User: The target is a reverse transcriptase zinc-binding domain-containing protein from Paniceae.

Target sequence: MEDIGHIFVSCPRAREVWRRLGILPGMEICTYPWLVGRSLGLPSSTHMDVVLLILWHIWKARNAAIFDKHVMSSADVLRRTTQDMDSWRCRYKRYAEEWDVWRGYIAGCI

Starting nanobody, numbered sequentially along the chain: ELQLVESGGGLVQAGGSLTVSCAASGRTSGIPYMGWSRQAPGKERELVAVIFRNGRIYYADTVKGRFTISRDNAKNTLYLQMNSLKPEDTAMYYCAAYLSDYNYRKYWGQGTQVTVSG

Modelled complex:
Amino acid sequence: MEDIGHIFVSCPRAREVWRRLGILPGMEICTYPWLVGRSLGLPSSTHMDVVLLILWHIWKARNAAIFDKHVMSSADVLRRTTQDMDSWRCRYKRYAEEWDVWRGYIAGCI
Amino acid sequence: ELQLVESGGGLVQAGGSLTVSCAASGRTSGIPYMGWSRQAPGKERELVAVIFRNGRIYYADTVKGRFTISRDNAKNTLYLQMNSLKPEDTAMYYCAAYLSDYNYRKYWGQGTQVTVSG
Repeated sequence: MEDIGHIFVSCPRAREVWRRLGILPGMEICTYPWLVGRSLGLPSSTHMDVVLLILWHIWKARNAAIFDKHVMSSADVLRRTTQDMDSWRCRYKRYAEEWDVWRGYIAGCI
Repeated sequence: ELQLVESGGGLVQAGGSLTVSCAASGRTSGIPYMGWSRQAPGKERELVAVIFRNGRIYYADTVKGRFTISRDNAKNTLYLQMNSLKPEDTAMYYCAAYLSDYNYRKYWGQGTQVTVSG
């Protein structure tokens, strides 16, 4: 089984997602996920949830490649992330603008 | 402390153009993004446009192609050029900024009214 650092950081699939987002992550993803992408200065109130959604879709793309023989592009990963953000938006009513700022940033990276 | 002052609002006829501006003063360093939101009477405030530190730009679908956001870093001023204005664009327009401090505080201006008659 691949280790977590390879799946989320060093794997070419993951590196291209982070490159599109303007993030150069290290092993901090595994230990301090709340620090990933902090240099972007995007809203902190929704930061952890958004980073976890990105990681979730990287994980799903890895599984699709391994178990379903279906290769997703980094743009597909980000597009699916924004689709989930749209579906989950009602959960973030108090932080809707902050959620929309993150969603807009990611959409601009597709 | 950061202060944001909007100006340039007014009454304009449908199809017309207007530029609003936002002057930032005080602690202006370390702002990761600035943007415009608007609030029409009886409606929730909505995000209109954002310019990010890395130069990337977001526009709401309702204004894309008609509005242009820009930033003059030498003057610490944010602009929103609004073209092809519609009565639906009538709202109080607010400038917003986050400071890149540990708490990521959000700052709002007092707003400038844009009224599109038509």

All structures and mutation effects here are inferred from computational predictions rather than measured.

How does a binder variant with R56K and N103G stack up against the starting sequence?

Expert: Roughly level in predicted binding, so the start remains the parent sequence. In CDR2, R56 hydrogen bonds to the target's Y105 and R20 backbone and rests against Y105 and C109. Lysine keeps the charge but only the C109 contact. Position 103 in CDR3 has no stable contact either way. New packing of binder F52 on target G104, and binder S100 on target G41, may offset the losses.

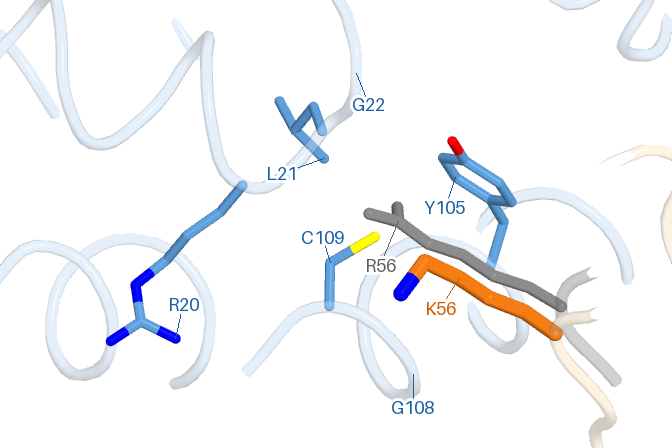
R56K near target R20, Y105 and C109, with the old side chain gray, the new one orange and target residues blue. Here and below, any dashes link polar atoms that lie close in one sampled model; the discussion ignores those that don't recur across predictions.

User: Evaluate how V50D with N54L affects the binder.

Expert: It probably underperforms the parent sequence, and neither mutation is kept. In CDR2, V50 grazes target V101 and N54 hydrogen bonds to target Y105. The variant has no reliable modelled placement, so the cause is uncertain: aspartate would put a charge beside a hydrophobic residue, and leucine's side chain cannot hydrogen bond.

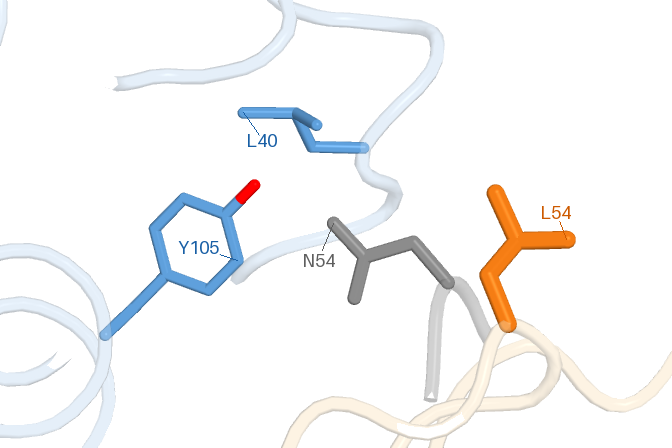
N54L near target L40 and Y105, with the variant overlaid on the parent's pose.

User: Do R53K and K106S together hurt or help binding?

Expert: They are predicted to help, and this variant becomes the parent sequence. In CDR2, R53's hydrogen bond to the target's S39 backbone gives way to a light touch on S39 and L40. In CDR3, K106's salt bridges to target E97 and E98 are replaced by a backbone hydrogen bond to E98. Elsewhere, binder E44 gains a salt bridge to target R89, and binder Y104 meets target S45. Neither mutation can be credited alone.

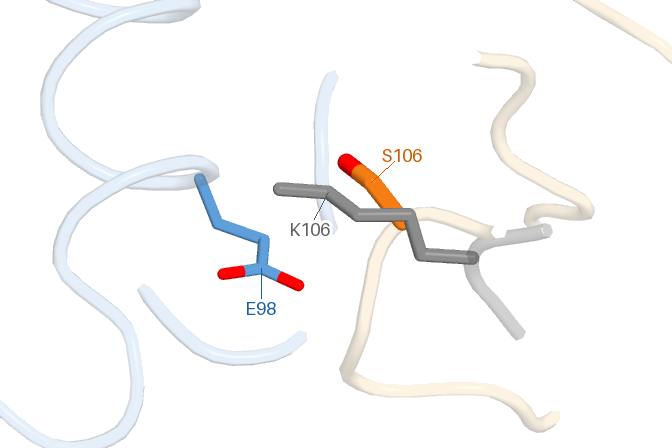
K106S beside target E98, with the old binder overlaid on the new pose.

User: What would you anticipate from F52V with Y104S?

Expert: A large decline in predicted binding, so the parent sequence stays. F52 in CDR2 sits against target L42, V101 and Y105. Y104 in CDR3 lies along target S44, S45 and Y95, with a backbone hydrogen bond to S45. Removing both rings plausibly costs much of that packing, though the variant cannot be placed with confidence.

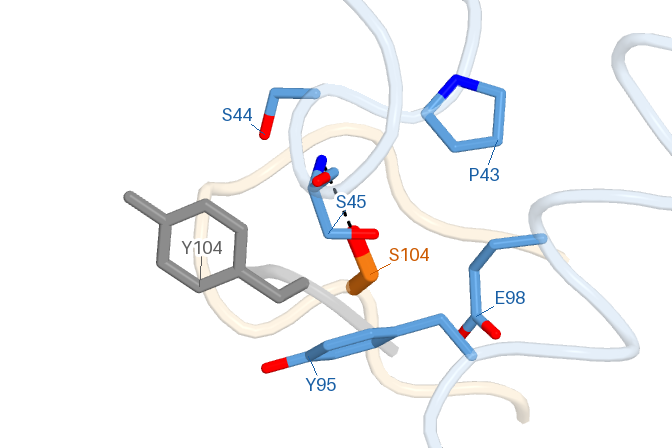
Y104S near target S44, S45 and Y95.

User: How does F52D with S100I compare with the parent sequence?

Expert: Far behind it in the predictions, and it is dropped. No dependable pose emerges. Aspartate would bring a charge to the hydrophobic target patch that F52 covers, which is likely costly. S100 in CDR3 only brushes target S44, but a bulkier isoleucine could also contribute.

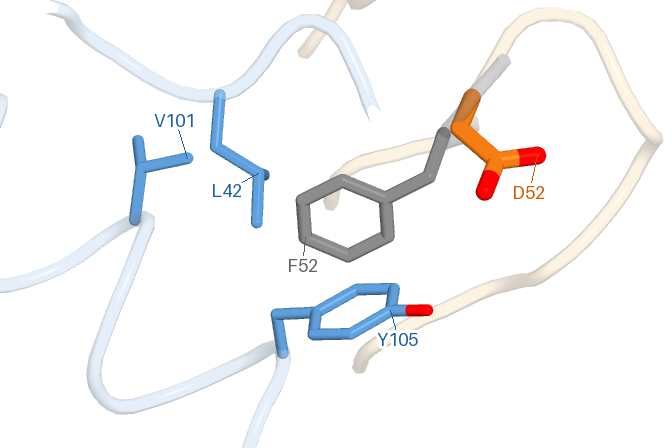
F52D near target L42, V101 and Y105, with the variant overlaid on the parent's pose.

User: Evaluate P32Y together with Y104N.

Expert: This variant probably outperforms the parent sequence, and it takes over that role. In CDR1, tyrosine rests on target G41 as proline did. In CDR3, N104 gives up the ring's contact with target Y95, keeps the interactions with S45 and adds a hydrogen bond to S44. A small amide may suit these serines, although the two mutations are not separated. Binder K53 also settles against target L40, while binder R56 leaves target C109. Binder R105 gains a salt bridge to target E98 but approaches the like-charged R94.

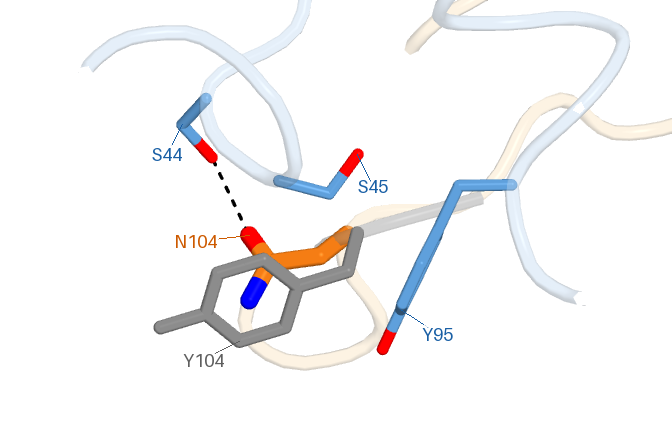
Y104N beside target S44, S45 and Y95.

User: Say whether R56Y with S106Y hurts or helps.

Expert: It hurts predicted binding badly and is not kept. In the parent sequence, R56 hydrogen bonds to the target's R20 backbone and Y105, and S106 to target E98. Two bulky rings may disrupt these polar contacts, but the variant's pose is too uncertain to tell.

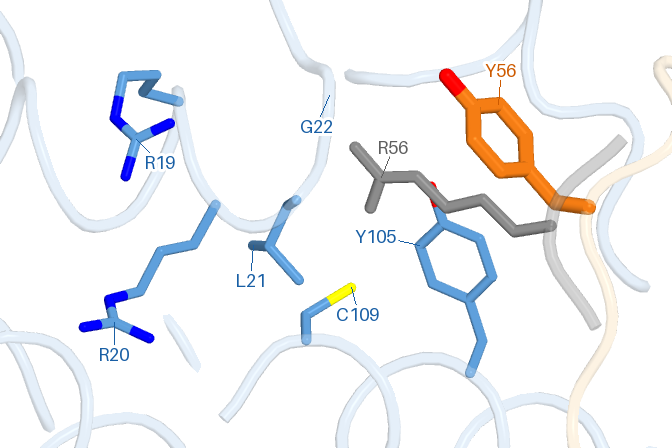
R56Y near target R20, Y105 and C109, with the variant overlaid on the parent's pose.

User: If you tried Y58S with N104T, what would you expect?

Expert: A steep decline in modelled binding, leaving the parent sequence unchanged. Y58 in CDR2 lies over target G104, and binder N104 hydrogen bonds to target S44 and S45. Serine would cover less surface, and the shorter, branched threonine might miss S44. Without a trustworthy pose, either explanation remains possible.

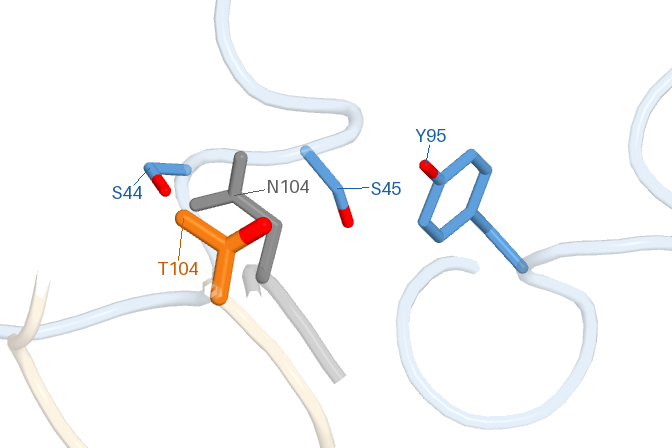
N104T near target S44, S45 and Y95, with the variant overlaid on the parent's pose.

User: How does R105N alone stack up?

Expert: Far behind the parent sequence in predicted binding, so arginine stays. This CDR3 residue hydrogen bonds to the target's R94 backbone, leans on Y95 and pairs with E98, whereas asparagine holds no lasting contact. Binder K53 also loses target L40, and binder Y98 loses a hydrogen bond to target S44, although binder R56 regains target C109. Arginine's reach seems worth more than relief from the repulsion near target R94.

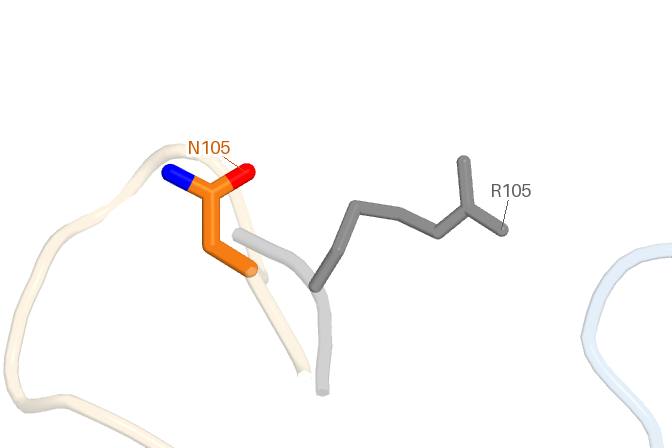
R105N with the old binder overlaid on the new pose and no target residue close enough to draw.

User: Evaluate F52K with Y58H.

Expert: It probably underperforms the parent sequence by a wide margin, and it is set aside. The variant finds no convincing placement. Lysine would put a charge against target L42, V101 and Y105, while histidine offers target G104 a smaller, more polar ring. Either CDR2 mutation could be responsible.

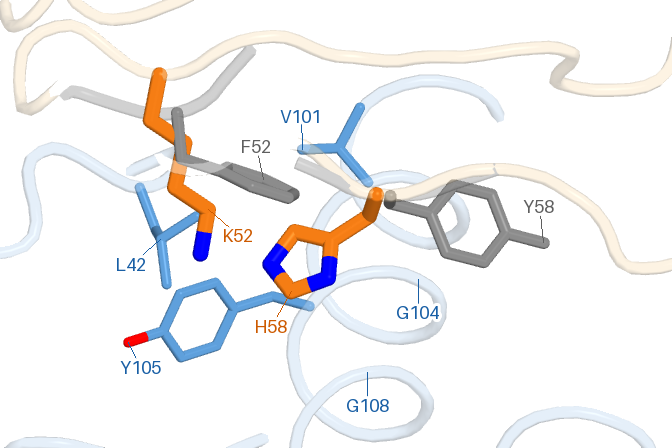
F52K and Y58H near target L42, V101, G104 and Y105, with the variant overlaid on the parent's pose.

User: Does Y32N hurt or help?

Expert: It helps greatly in the predictions and gives the new parent sequence. Asparagine keeps the CDR1 contact with target G41 and adds a hydrogen bond to its backbone. Glycine leaves its backbone accessible, so a short polar side chain plausibly gains something that proline and tyrosine do not. The improvement comes despite binder N104 losing its backbone hydrogen bond to target S45, and binder R105 its salt bridge to target E98.

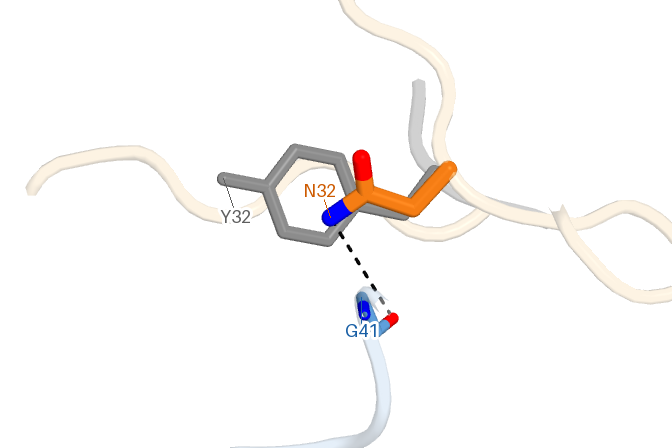
Y32N beside target G41.

User: What would you anticipate from F52V by itself?

Expert: A large drop in predicted binding, so phenylalanine stays. No reliable pose is found. Valine is hydrophobic but probably too small to span target L42, V101 and Y105. Together with the paired aspartate and lysine variants, this suggests the patch needs both size and nonpolar character.

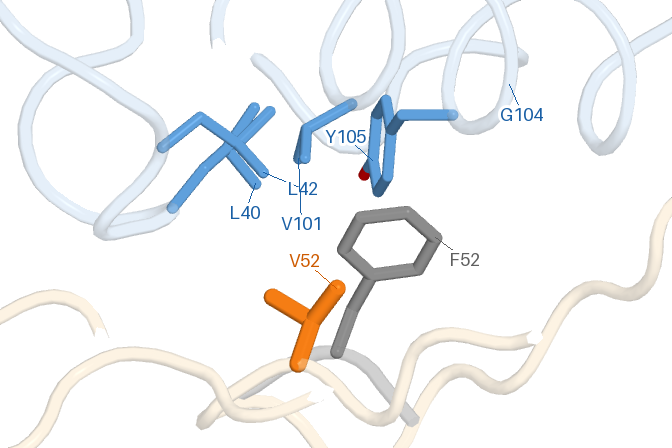
F52V near target L42, V101 and Y105.

User: Where does K53D stand against the parent sequence?

Expert: Far behind it in computed binding, and it is rejected. Lysine's long side chain lies against target L40. Aspartate is shorter and oppositely charged, so it probably makes a poor neighbour for leucine, though the variant's own contacts cannot be established.

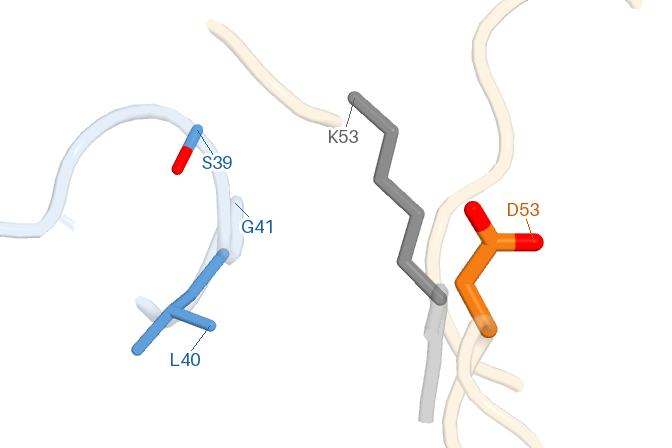
K53D near target S39, L40 and G41.

User: Evaluate N54L on its own.

Expert: It probably falls far short of the parent sequence, so asparagine is retained. The hydrogen bond to target Y105 disappears, and leucine finds no consistent contact in its place. The binder shifts, and its K53 leaves target L40. That hydrogen bond may help hold CDR2 in position.

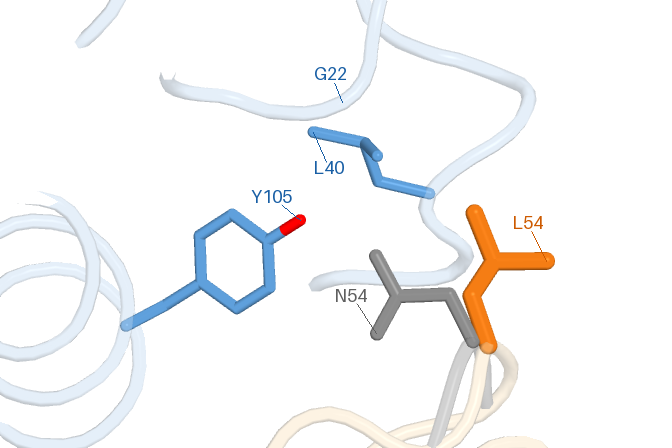
N54L near target G22, L40 and Y105.

User: Say whether Y33V with R56Y hurts or helps.

Expert: The pair is predicted to hurt and is not carried forward. In CDR1, Y33 contacts target P43 and V101, whereas valine meets L42. Binder Y56 still lies against target Y105, but trades the hydrogen bond to the R20 backbone for packing on G108 and a bond to its backbone. The pose shifts, with gains that include a hydrogen bond from binder S37 to target E97, while binder Y98 loses its bond to the target's S44 backbone. The new contacts apparently do not compensate.

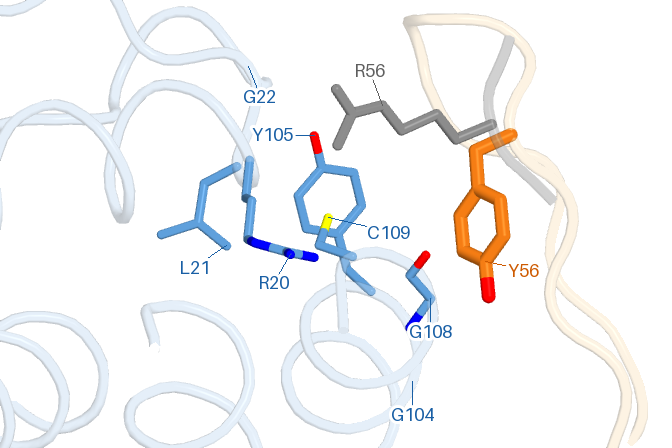
R56Y near target R20, Y105 and G108.

User: If you tried S100T with N104Y, what outcome would you expect?

Expert: A large decline in modelled binding, so neither mutation is kept. Binder position 100 makes no stable contact before or after. Tyrosine at 104 loses asparagine's hydrogen bond to target S44 and does not recover its earlier packing, although binder R56 regains target C109. The lost bond is a plausible cause, but S100T cannot be excluded.

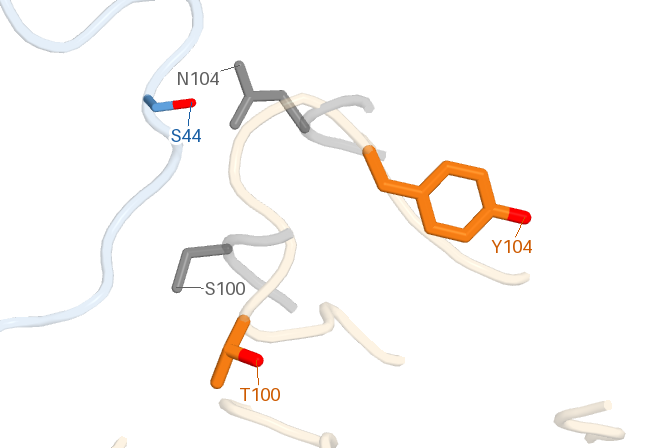
N104Y and S100T near target S44.

User: How does Y33F stack up?

Expert: Far behind the parent sequence in predicted binding, so tyrosine stays. Phenylalanine keeps the contacts with target P43 and V101 and adds L42, so the local contacts do not explain the result. The effect may be indirect: binder Y98 moves from target P43 to V101 and loses its hydrogen bond to the S44 backbone, while binder N104 comes against P43.

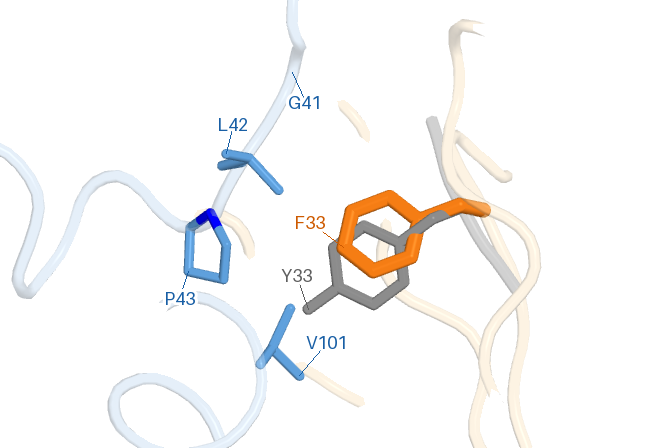
Y33F near target L42, P43 and V101.

User: Evaluate Y58H alone.

Expert: It probably underperforms the parent sequence severely, and it is dropped. The variant cannot be positioned reliably. Target G104 has no side chain, leaving a flat spot on the helix that tyrosine's broad ring may cover better than histidine or serine can.

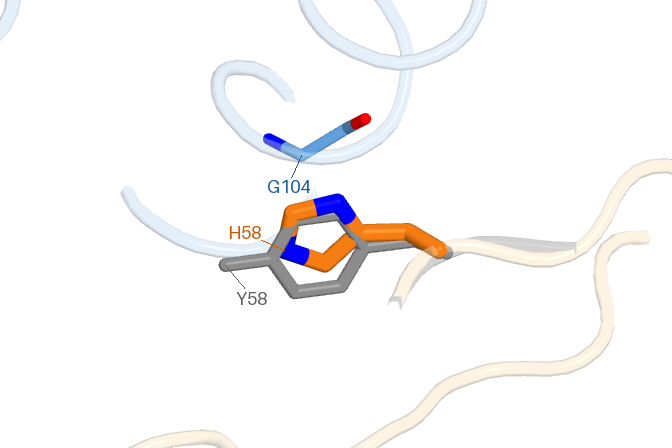
Y58H beside target G104.

User: Which variant is best overall?

Expert: The one produced by Y32N, which is predicted to bind far better than the start and has a confidently modelled interface. Relative to the start, it carries P32N, R53K, Y104N and K106S.

Its sequence is: ELQLVESGGGLVQAGGSLTVSCAASGRTSGINYMGWSRQAPGKERELVAVIFKNGRIYYADTVKGRFTISRDNAKNTLYLQMNSLKPEDTAMYYCAAYLSDYNNRSYWGQGTQVTVSG

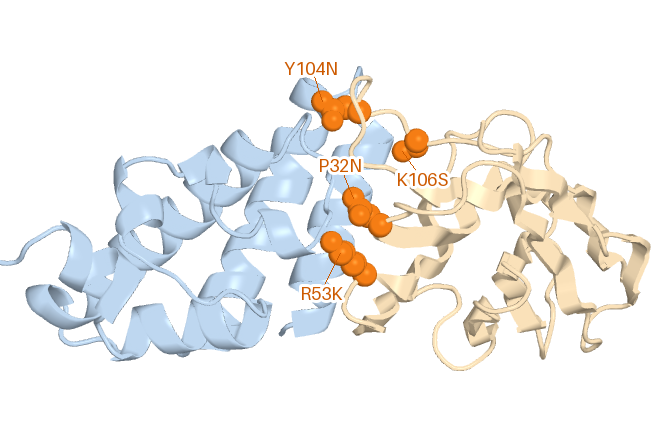
The whole final complex, with the target pale blue, the binder pale orange and side chains that differ from the start as orange spheres.

User: What does this target want from a binder?

Expert: The predictions favor an aromatic centre: binder F52 against target L42, V101 and Y105, binder Y58 over target G104, and binder Y33 on target P43 and V101. Framework residues L47 and W108 add packing along the same target helix, and binder E44 pairs with target R89.

Around that centre, they favor short amides that can hydrogen bond: binder N32 to the target's G41 backbone, N54 to target Y105 and, on the evidence of paired mutations only, N104 to target S44, which binder Y98 also engages. Long, basic side chains appear to suit binder positions 53, 56 and 105, although R105 has no steady contact in the final model. Serine is accommodated at 106.

They argue against shrinking or charging binder position 52, placing aspartate at 53 or leucine at 54, and shortening R105 to asparagine. Even the conservative-looking Y33F and Y58H carry large predicted costs, so both tyrosines are best left in place.